Designing a minibinder against a zinc carboxypeptidase-related protein from Pseudomonadota

Target sequence: MYPKIHFPVNELNKIQQLIELGGGNVQHEILDTVEFRGYRLPLYLIKVGAAGPDKPALALTGGVHGLEKIGTQVILAFMESLLKQLTWDEGLKEELNHLQLYFLPALNPAGMMRKTRANGNGIDLMRNAPVDAEARVPPLLGGHRLTTRIPWYRGQKGQSMEKEAVALCDFIRERLFPAPFSMALDCHSGFGFNDQIWFPYAYSKEPIFHLPEIFALRNLLFETYPNHVYTFEPQSRVYTSHGDLWDYLYMEAKTANRLFLPITMEMGSWLWIKKNPRQLIQLLGFFHPVLPHRLRRVLRRHLIFIDFLKNAVRSYGNWLPDKRQRKHYELAALSLWYES

Starting binder, the first reference: GESMGNMNLTREERREVIRQLQQGLDELRGKGDFNPELRRFFRRIEAIYRRARRLFEAGRDPREIDRLLYIVRMLQLQYIKMVAYYKRLRKAAQ

Predicted structure:
Amino acid sequence: MYPKIHFPVNELNKIQQLIELGGGNVQHEILDTVEFRGYRLPLYLIKVGAAGPDKPALALTGGVHGLEKIGTQVILAFMESLLKQLTWDEGLKEELNHLQLYFLPALNPAGMMRKTRANGNGIDLMRNAPVDAEARVPPLLGGHRLTTRIPWYRGQKGQSMEKEAVALCDFIRERLFPAPFSMALDCHSGFGFNDQIWFPYAYSKEPIFHLPEIFALRNLLFETYPNHVYTFEPQSRVYTSHGDLWDYLYMEAKTANRLFLPITMEMGSWLWIKKNPRQLIQLLGFFHPVLPHRLRRVLRRHLIFIDFLKNAVRSYGNWLPDKRQRKHYELAALSLWYES
Amino acid sequence: GESMGNMNLTREERREVIRQLQQGLDELRGKGDFNPELRRFFRRIEAIYRRARRLFEAGRDPREIDRLLYIVRMLQLQYIKMVAYYKRLRKAAQ
């Protein structure tokens, strides 16, 4: 057991508490350490469930952008409930023998401490992968190489990916790609009317090869929870961007003939923009204070989705399409998401 | 902590941000015209952008310019998401 360290990032302290709470039910490691303002900030990875790579795998990732603390908090709330349930729920213990479940709750602790979207070096981790968009991206928003002082900075051309990005990619490659089926759910928040589920690509308006499998997941969600609130669409239908880590990983998995499906939860922490744009400036500065007292309500909504996804990944053989279904699902998905 | 609106840009960086925001606004112009709320929202973005540009051209209030330019960037992102959302609603109603 590691000595307890007090971090200036509350979410890291919570991770330490949950590792202790989990005891023998969890394995944990530090993927890497980021130094920022005199602190050594660990990138914690926690594993629960099946030991062997022959079981399906789900990774829950969050805190890629330091301002989006709700993503980390949703993952930690789910983890806490799961670990407490394991003390008494024999059904859950049996279920976890058939699933590898990984938690990477705080990928960008330097950004969380800094209270910025970017990491400690001013780089946007979701613009940092060596993937250029095929078409024109929204200026600045889609990624740029101008300066660390402007959000969405990619880093310099030819520069290696940031430590946090490398740590994520190595983890996914080593732990998720070998599974017979794996998914990652990356938890983000931002302005928006509704909560959204996005899937690749961000760099291209072309459909992914595994579009039928994503469509099958959508159908399973819509059938099982017909009153859910999520929109479910490719990210490129909203906008395109350079340097997306999940595009990079998805393409690498596909090239290696691995079935790995990353999706993004974009949680709408919406504060309605009235007719006064000066109020928007104030609200942006208080994103996090508005959320904390409503955190319980937000958590319950998204914990249901995470639990659904956990069960869907465990049971992948029951809903993934066969060869004939793939043809039908591809046509339906193209009509739904890629045709006017 | 740090204010998201306080970037402390150099003048050269401000000029380049303004150039790119103008380009972004030009690309977005008209995309939401099918919906009155989107039209109003885009006009508000343009008004904030024009204020920042006037201050920049006057050589005045660099911190206010940086704050306004940051707001325009965030509002462009919001507008893009709103257009996509309202297009989905319109398509579903057809």
């Amino acid at each position: 057991m590691y000595p307890k360290i007090h971090f200036p990032v509350n979410e890291l302290n919570k991770i330490q508490q949950l590792i202790e709470l989990g005891g023998g039910n969890v394995q944990h490691e530090i993927l890497d350490t980021v130094e920022f303002r005199g602190y050594r900030l660990p990138l914690y990875l926690i594993k629960v469930g099946a030991a062997g790579p022959d079981k399906p795998a789900l990774a829950l990732t969050g805190g890629v952008h330091g301002l989006e603390k709700i993503g980390t908090q949703v993952i930690l709330a789910f983890m806490e409930s799961l670990l407490k349930q394991l003390t008494w729920d024999e059904g859950l213990k049996e279920e976890l023998n058939h699933l590898q479940l990984y938690f990477l709750p705080a990928l960008n602790p330097a950004g969380m401490m800094r209270k910025t979207r970017a990491n400690g070096n001013g780089i946007d981790l979701m613009r940092n992968a060596p993937v250029d968009a095929e078409a024109r991206v929204p200026p600045l928003l889609g990624g740029h190489r101008l300066t660390t002082r402007i959000p969405w900075y990619r880093g310099q051309k030819g520069q290696s990916m940031e430590k946090e990005a490398v740590a994520l990619c190595d983890f996914i490659r080593e732990r998720l790609f070998p599974a017979p089926f794996s998914m990652a759910l990356d938890c983000h928040s931002g302005f928006g009317f509704n909560d959204q589920i996005w899937f690749p690509y961000a760099y291209s308006k072309e459909p992914i090869f595994h579009l039928p499998e994503i469509f099958a997941l959508r159908n399973l969600l819509f059938e099982t929870y017909p009153n859910h609130v999520y929109t479910f669409e490719p990210q490129s239908r909203v906008y395109t961007s350079h340097g997306d880590l999940w595009d990079y990983l998805y393409m690498e998995a596909k090239t290696a003939n691995r079935l790995f499906l990353p999706i993004t939860m974009e949680m709408g922490s919406w504060l309605w923009i009235k007719k006064n744009p000066r109020q928007l400036i104030q609200l942006l500065g208080f994103f996090h204070p508005v959320l904390p007292h409503r955190l319980r309500r937000v958590l319950r909504r998204h914990l249901i989705f995470i639990d659904f996804l956990k069960n869907a990944v465990r049971s992948y053989g029951n809903w993934l399409p066969d060869k004939r279904q793939r043809k039908h699902y591809e046509l339906a998905a193209l009509s739904l998401w890629y045709e006017s | 902590g740090e204010s998201m609106g306080n970037m402390n840009l150099t003048r050269e960086e401000r000029r380049e941000v303004i150039r790119q925001l103008q380009q972004g606004l030009d690309e977005l112009r008209g995309k939401g015209d099918f919906n009155p709320e989107l039209r109003r929202f885009f006009r508000r973005i343009e008004a904030i952008y024009r204020r920042a540009r006037r201050l920049f051209e006057a050589g005045r209030d660099p911190r206010e310019i940086d704050r306004l330019l940051y707001i325009v960037r965030m509002l462009q992102l919001q507008y893009i998401k709103m257009v996509a959302y309202y297009k989905r609603l319109r398509k579903a109603a057809q």

All structures and binding changes here are computed predictions, not laboratory measurements.

Binder G24 grazes the target's P139, and binder Q78 rests on F191. What does G24I+Q78M do to predicted affinity? It lowers it sharply. No reliable binding pose emerges, so contacts cannot show which swap is responsible.

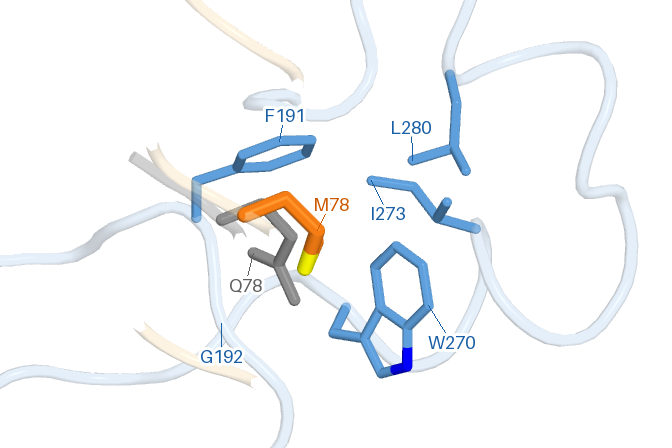
Q78M beside target F191, W270 and L280, with the old side chain gray, the new one orange and the target blue. Dashes in these pictures mark polar contacts in a single prediction; only those that persist from model to model count as bonds in the text.

Besides Q78, binder I80 touches the target's P138, V238 and Y239, while K81 and R88 form salt bridges with its E266 and E233. Is predicted binding worse or better with Q78F+I80D+K81Y+R88H? Much worse. The placement becomes uncertain, perhaps because the swaps remove these bridges and put a charge against nonpolar surface.

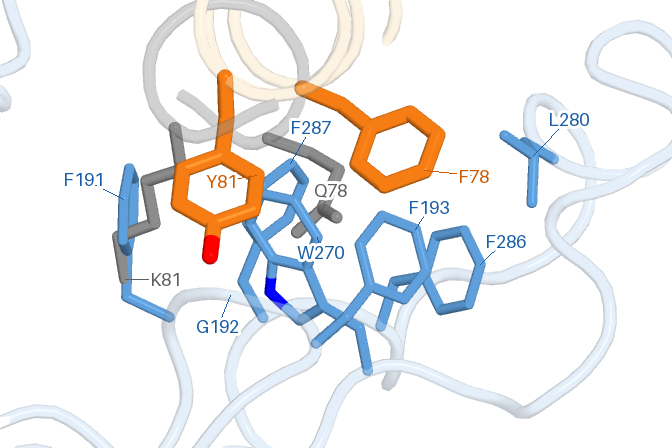
K81Y and Q78F near target F191, F193 and W270.

Binder M7 lies against the target's P151, E27 pairs with R136, and I80 meets P138, V238 and Y239; binder E37 has no steady partner. Briefly: M7L+E27D+E37S+I80V and predicted binding? The swaps impair it. D27 keeps the salt bridge, but L7 leaves P151 and V80 retains only Y239, so reduced nonpolar contact is a plausible cause.

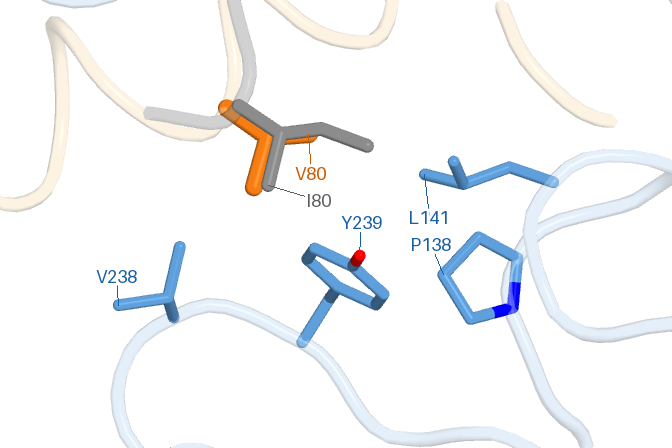
I80V with target P138, V238 and Y239.

Binder M4 touches the target's L284, E27 pairs with R136, Q78 meets F191, and K81 contacts E266, W198 and the F191 backbone. Is predicted binding lower or higher after M4E+E27D+Q78M+K81F? Higher, and this becomes the reference. In a shifted pose, E4 hydrogen-bonds to the target's R117 backbone, D27 holds R136, M78 reaches W270, L280 and F287, and F81 settles against W198, V238 and Y239. Nonpolar side chains probably suit this aromatic region, though no swap can be credited alone.

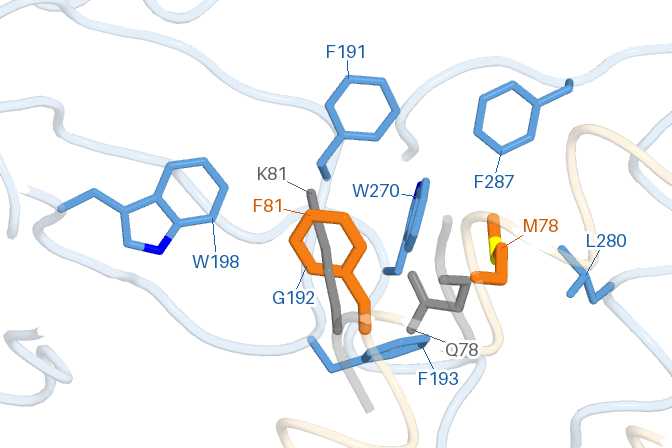
K81F and Q78M among target F191, W198, W270 and L280.

Binder E2 now lacks a steady partner, and L77 sits against the target's L141 and F191. Does E2N+L77E raise predicted binding? It does, and both swaps carry forward. The pose shifts again, N2 brushes the target's K115, and E77 adds W152 to leucine's contacts. Glutamate's methylene groups can lie against nonpolar surfaces, but the contacts do not explain why a charge would help.

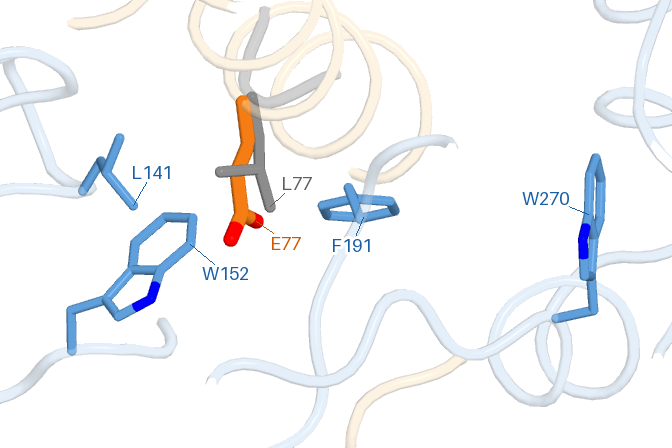
L77E with target L141, W152 and F191.

Binder Y70 makes no lasting contact, while E77 touches the target's L141, W152 and F191. Is Y70F+E77R predicted to bind more strongly or weakly than the reference? Neither; it is about on par, and the reference stays. F70 remains unengaged. R77 keeps the target's L141 and F191 despite approaching the like-charged R117, suggesting that a negative charge is not essential here.

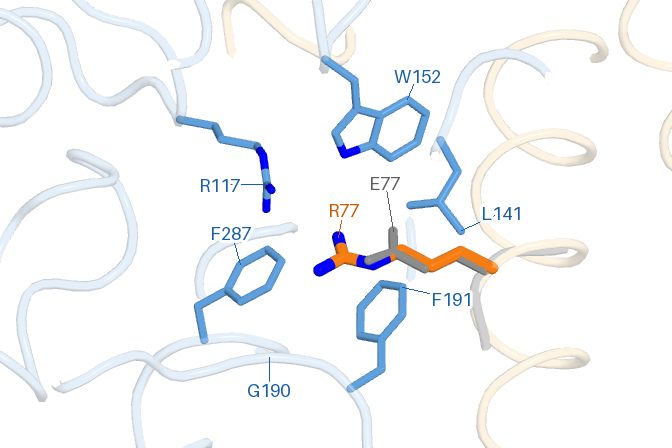
E77R near target R117, L141 and F191.

Binder Q23 leans on the target's P139, and E77 on L141, W152 and F191. What does Q23W+E77L do to predicted affinity? It lowers it. The pose moves, W23 goes to the target's R136, and L77 trades W152 for W270. Both comparisons of leucine with glutamate favor the glutamate design, though each includes another swap.

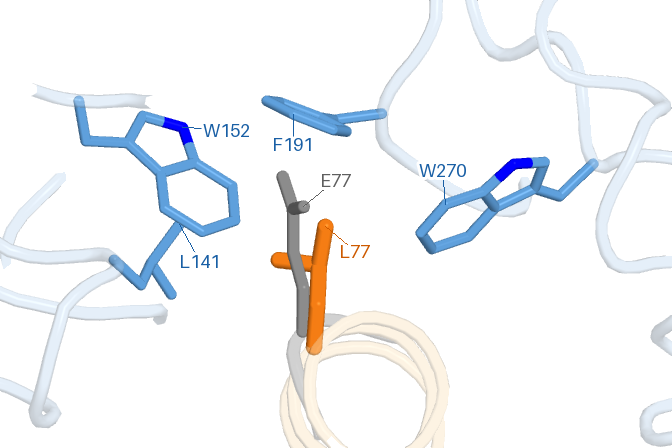
E77L with target L141, W152, F191 and W270.

Binder N8 makes a backbone hydrogen bond to the target's R149, E13 engages T147 and R149, and D27 pairs with R136; binder R67 has no regular partner. Is predicted binding worse or better with N8E+E13Q+D27L+R67W? Far worse. There is no dependable pose to inspect, but neutralizing the partners of the target's arginines could be costly.

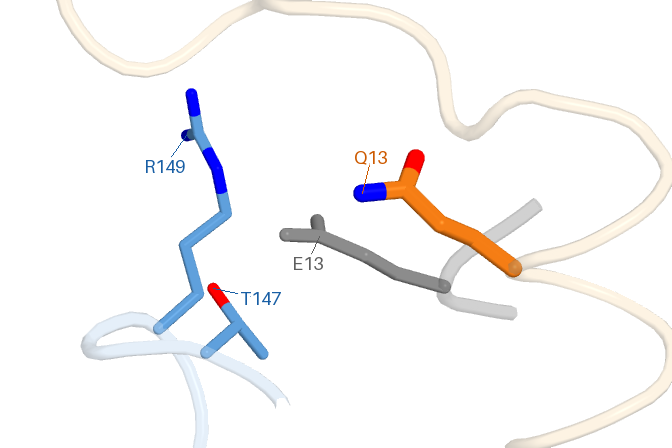
E13Q, overlaid on the earlier pose, beside target T147 and R149.

Binder I71 skims the target's Q279, M78 meets F191, W272 and L280, Y86 touches F287, and R88 pairs with E233. Briefly: I71V+M78D+Y86R+R88E and predicted binding? They impair it severely, leaving the pose unresolved. Aspartate in nonpolar surroundings and glutamate facing the target's E233 are both plausible liabilities.

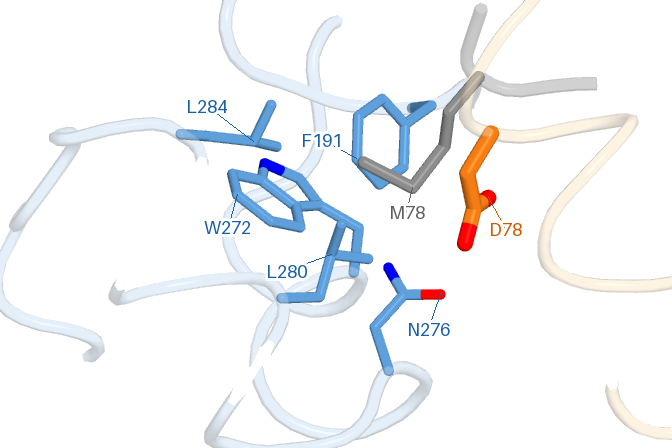
M78D near target F191, W272 and L280.

Binder E16, L21, D27 and Y86 contact the target's L146, L140, R136 and F287, respectively. Is predicted binding lower or higher after E16V+L21A+D27E+Y86F? Much lower. V16 keeps the target's L146 and F86 moves to F193, but A21 loses L140 and E27 touches P139 without the salt bridge. Those losses may matter, although glutamate formed that bridge in the starting design.

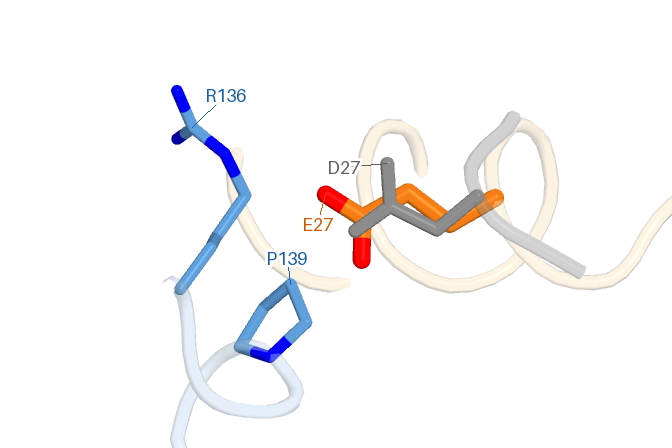
D27E with target R136 and P139.

Binder L21 rests on the target's L140, and F41 just reaches L283. Does L21K+F41L raise predicted binding? It doesn't; binding falls steeply, with no trustworthy pose. Like the alanine variant, this suggests that position 21 needs nonpolar bulk, though changing F41 could also disturb the binder's fold.

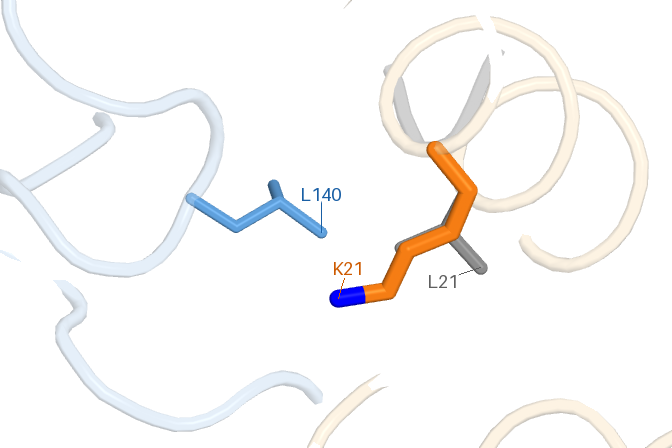
L21K beside target L140.

Binder N8 and E13 engage the target's R149, R44 grazes L283 and F286, and R88 pairs with E233. Is N8D+E13P+R44K+R88K predicted to be stronger or weaker than the reference? Far weaker. Its position on the target is unclear. Proline removes the charge at 13 and may disrupt the first helix, a possible explanation.

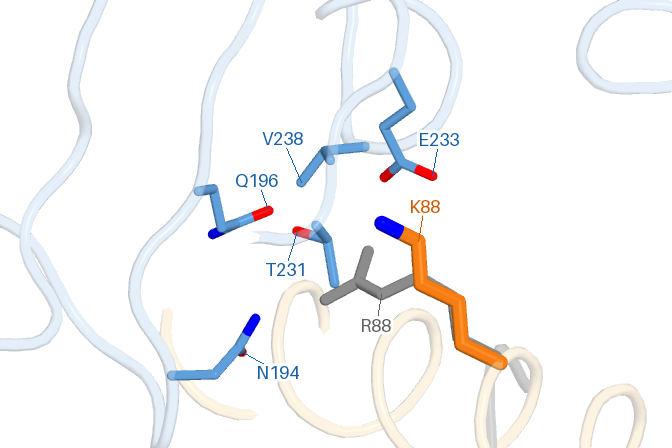
R88K, overlaid on the earlier pose, near target N194, T231 and E233.

Binder R73 lies against the target's P151 and W152. What does R73M do to predicted affinity? It raises it, giving a new reference. M73 keeps those partners and adds L140 and I150, while binder Y70, M74 and I80 gain contacts and N8 loses its hydrogen bond. This lone swap earns the credit, probably because a flexible, uncharged side chain suits the nonpolar patch.

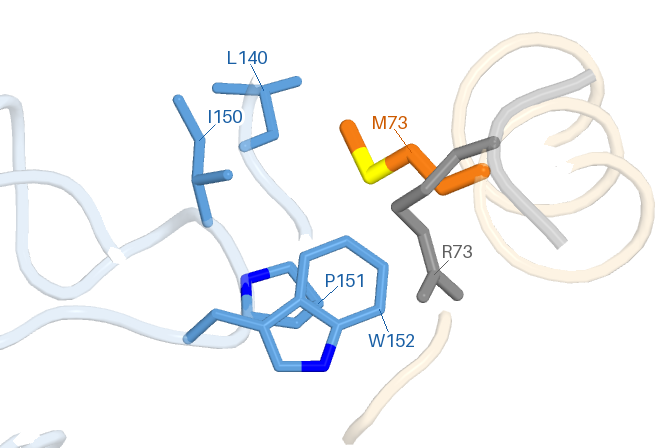
R73M against target L140, I150, P151 and W152.

Binder E16 touches the target's L146, F81 nestles among F191, G192, W198, V238 and Y239, and Y85 and Y86 meet F193. Is predicted binding worse or better with E16I+F81W+Y85K+Y86E? Neither; it is essentially unchanged, and the reference stands. I16 keeps the target's L146, W81 exchanges Y239 for Q196, K85 makes only glancing contact, and E86 disengages. The tyrosines may be dispensable, or gains elsewhere may offset their loss.

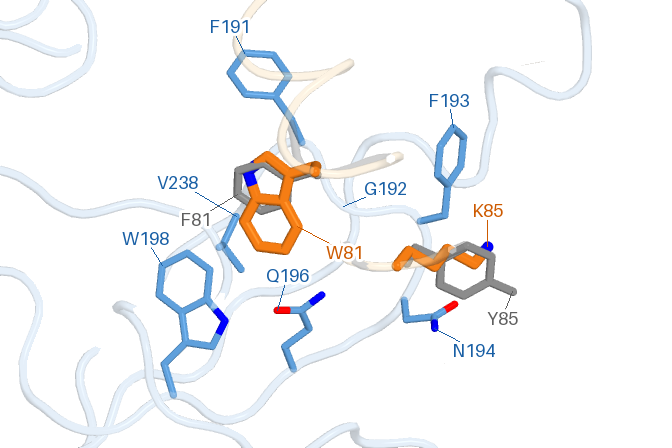
F81W and Y85K near target F191, F193, N194 and W198.

Binder L9 sits against the target's R149 and I150, while E13 hydrogen-bonds to T147 and pairs with R149. Briefly: L9G+E13R and predicted binding? They impair it. The pose shifts, G9 loses its contacts, R13 only skims the target's L146 and T147, and binder E4 loses its hydrogen bond. Binder D66 takes up the bridge to R149, apparently without making up for these losses.

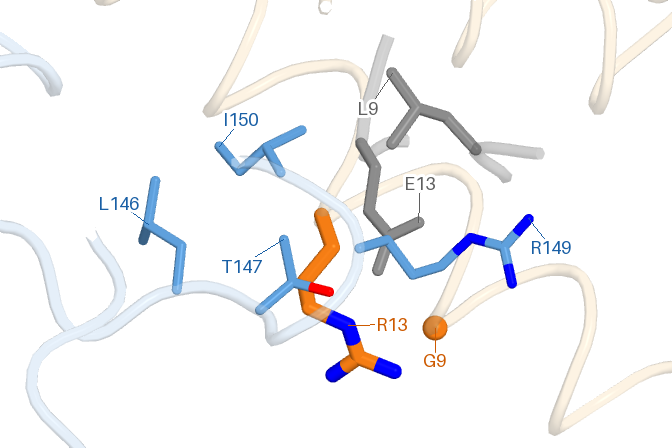
E13R and L9G near target T147, R149 and I150.

Binder Y85 rests on the target's F193 and N194. Is predicted binding lower or higher after Y85F? Neither; it is essentially the same, so the swap is not kept. F85 retains both partners, suggesting that the hydroxyl contributes little.

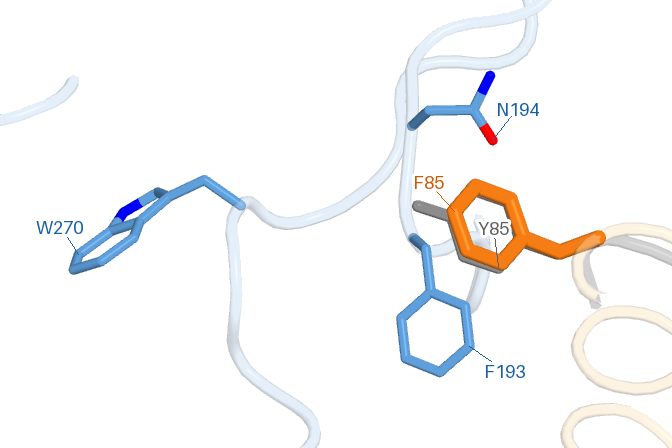
Y85F with target F193 and N194.

The best design is the R73M variant, which also carries E2N, M4E, E27D, L77E, Q78M and K81F. It has a confidently modelled interface and is predicted to bind far better than the start.

Final sequence: GNSEGNMNLTREERREVIRQLQQGLDDLRGKGDFNPELRRFFRRIEAIYRRARRLFEAGRDPREIDRLLYIVMMLQEMYIFMVAYYKRLRKAAQ

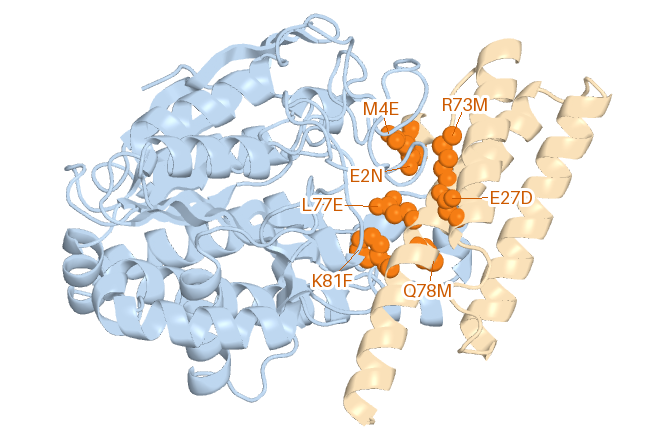
The final complex, with the target pale blue, the binder pale orange and the changed side chains as orange spheres.

The predictions favor a binder whose third helix covers the target's nonpolar surface. The clearest evidence is for methionine at binder position 73, against target L140, I150, P151 and W152. Grouped swaps also support methionine at 78 near target F191, an aromatic ring at 81 near W198, and isoleucine at 80 against V238 and Y239. Position 77 accommodates long side chains of either charge, and position 85 can do without its hydroxyl.

Toward the binder's N-terminus, the predictions favor keeping L9 and L21 against target I150 and L140, acids at 13 and 27 facing R149 and R136, and E4 at the R117 backbone. Although these changes are never tested alone, the results argue against shrinking binder residues 9, 21 or 80, putting charges at 21, 78 or 80, and replacing E13 or R88.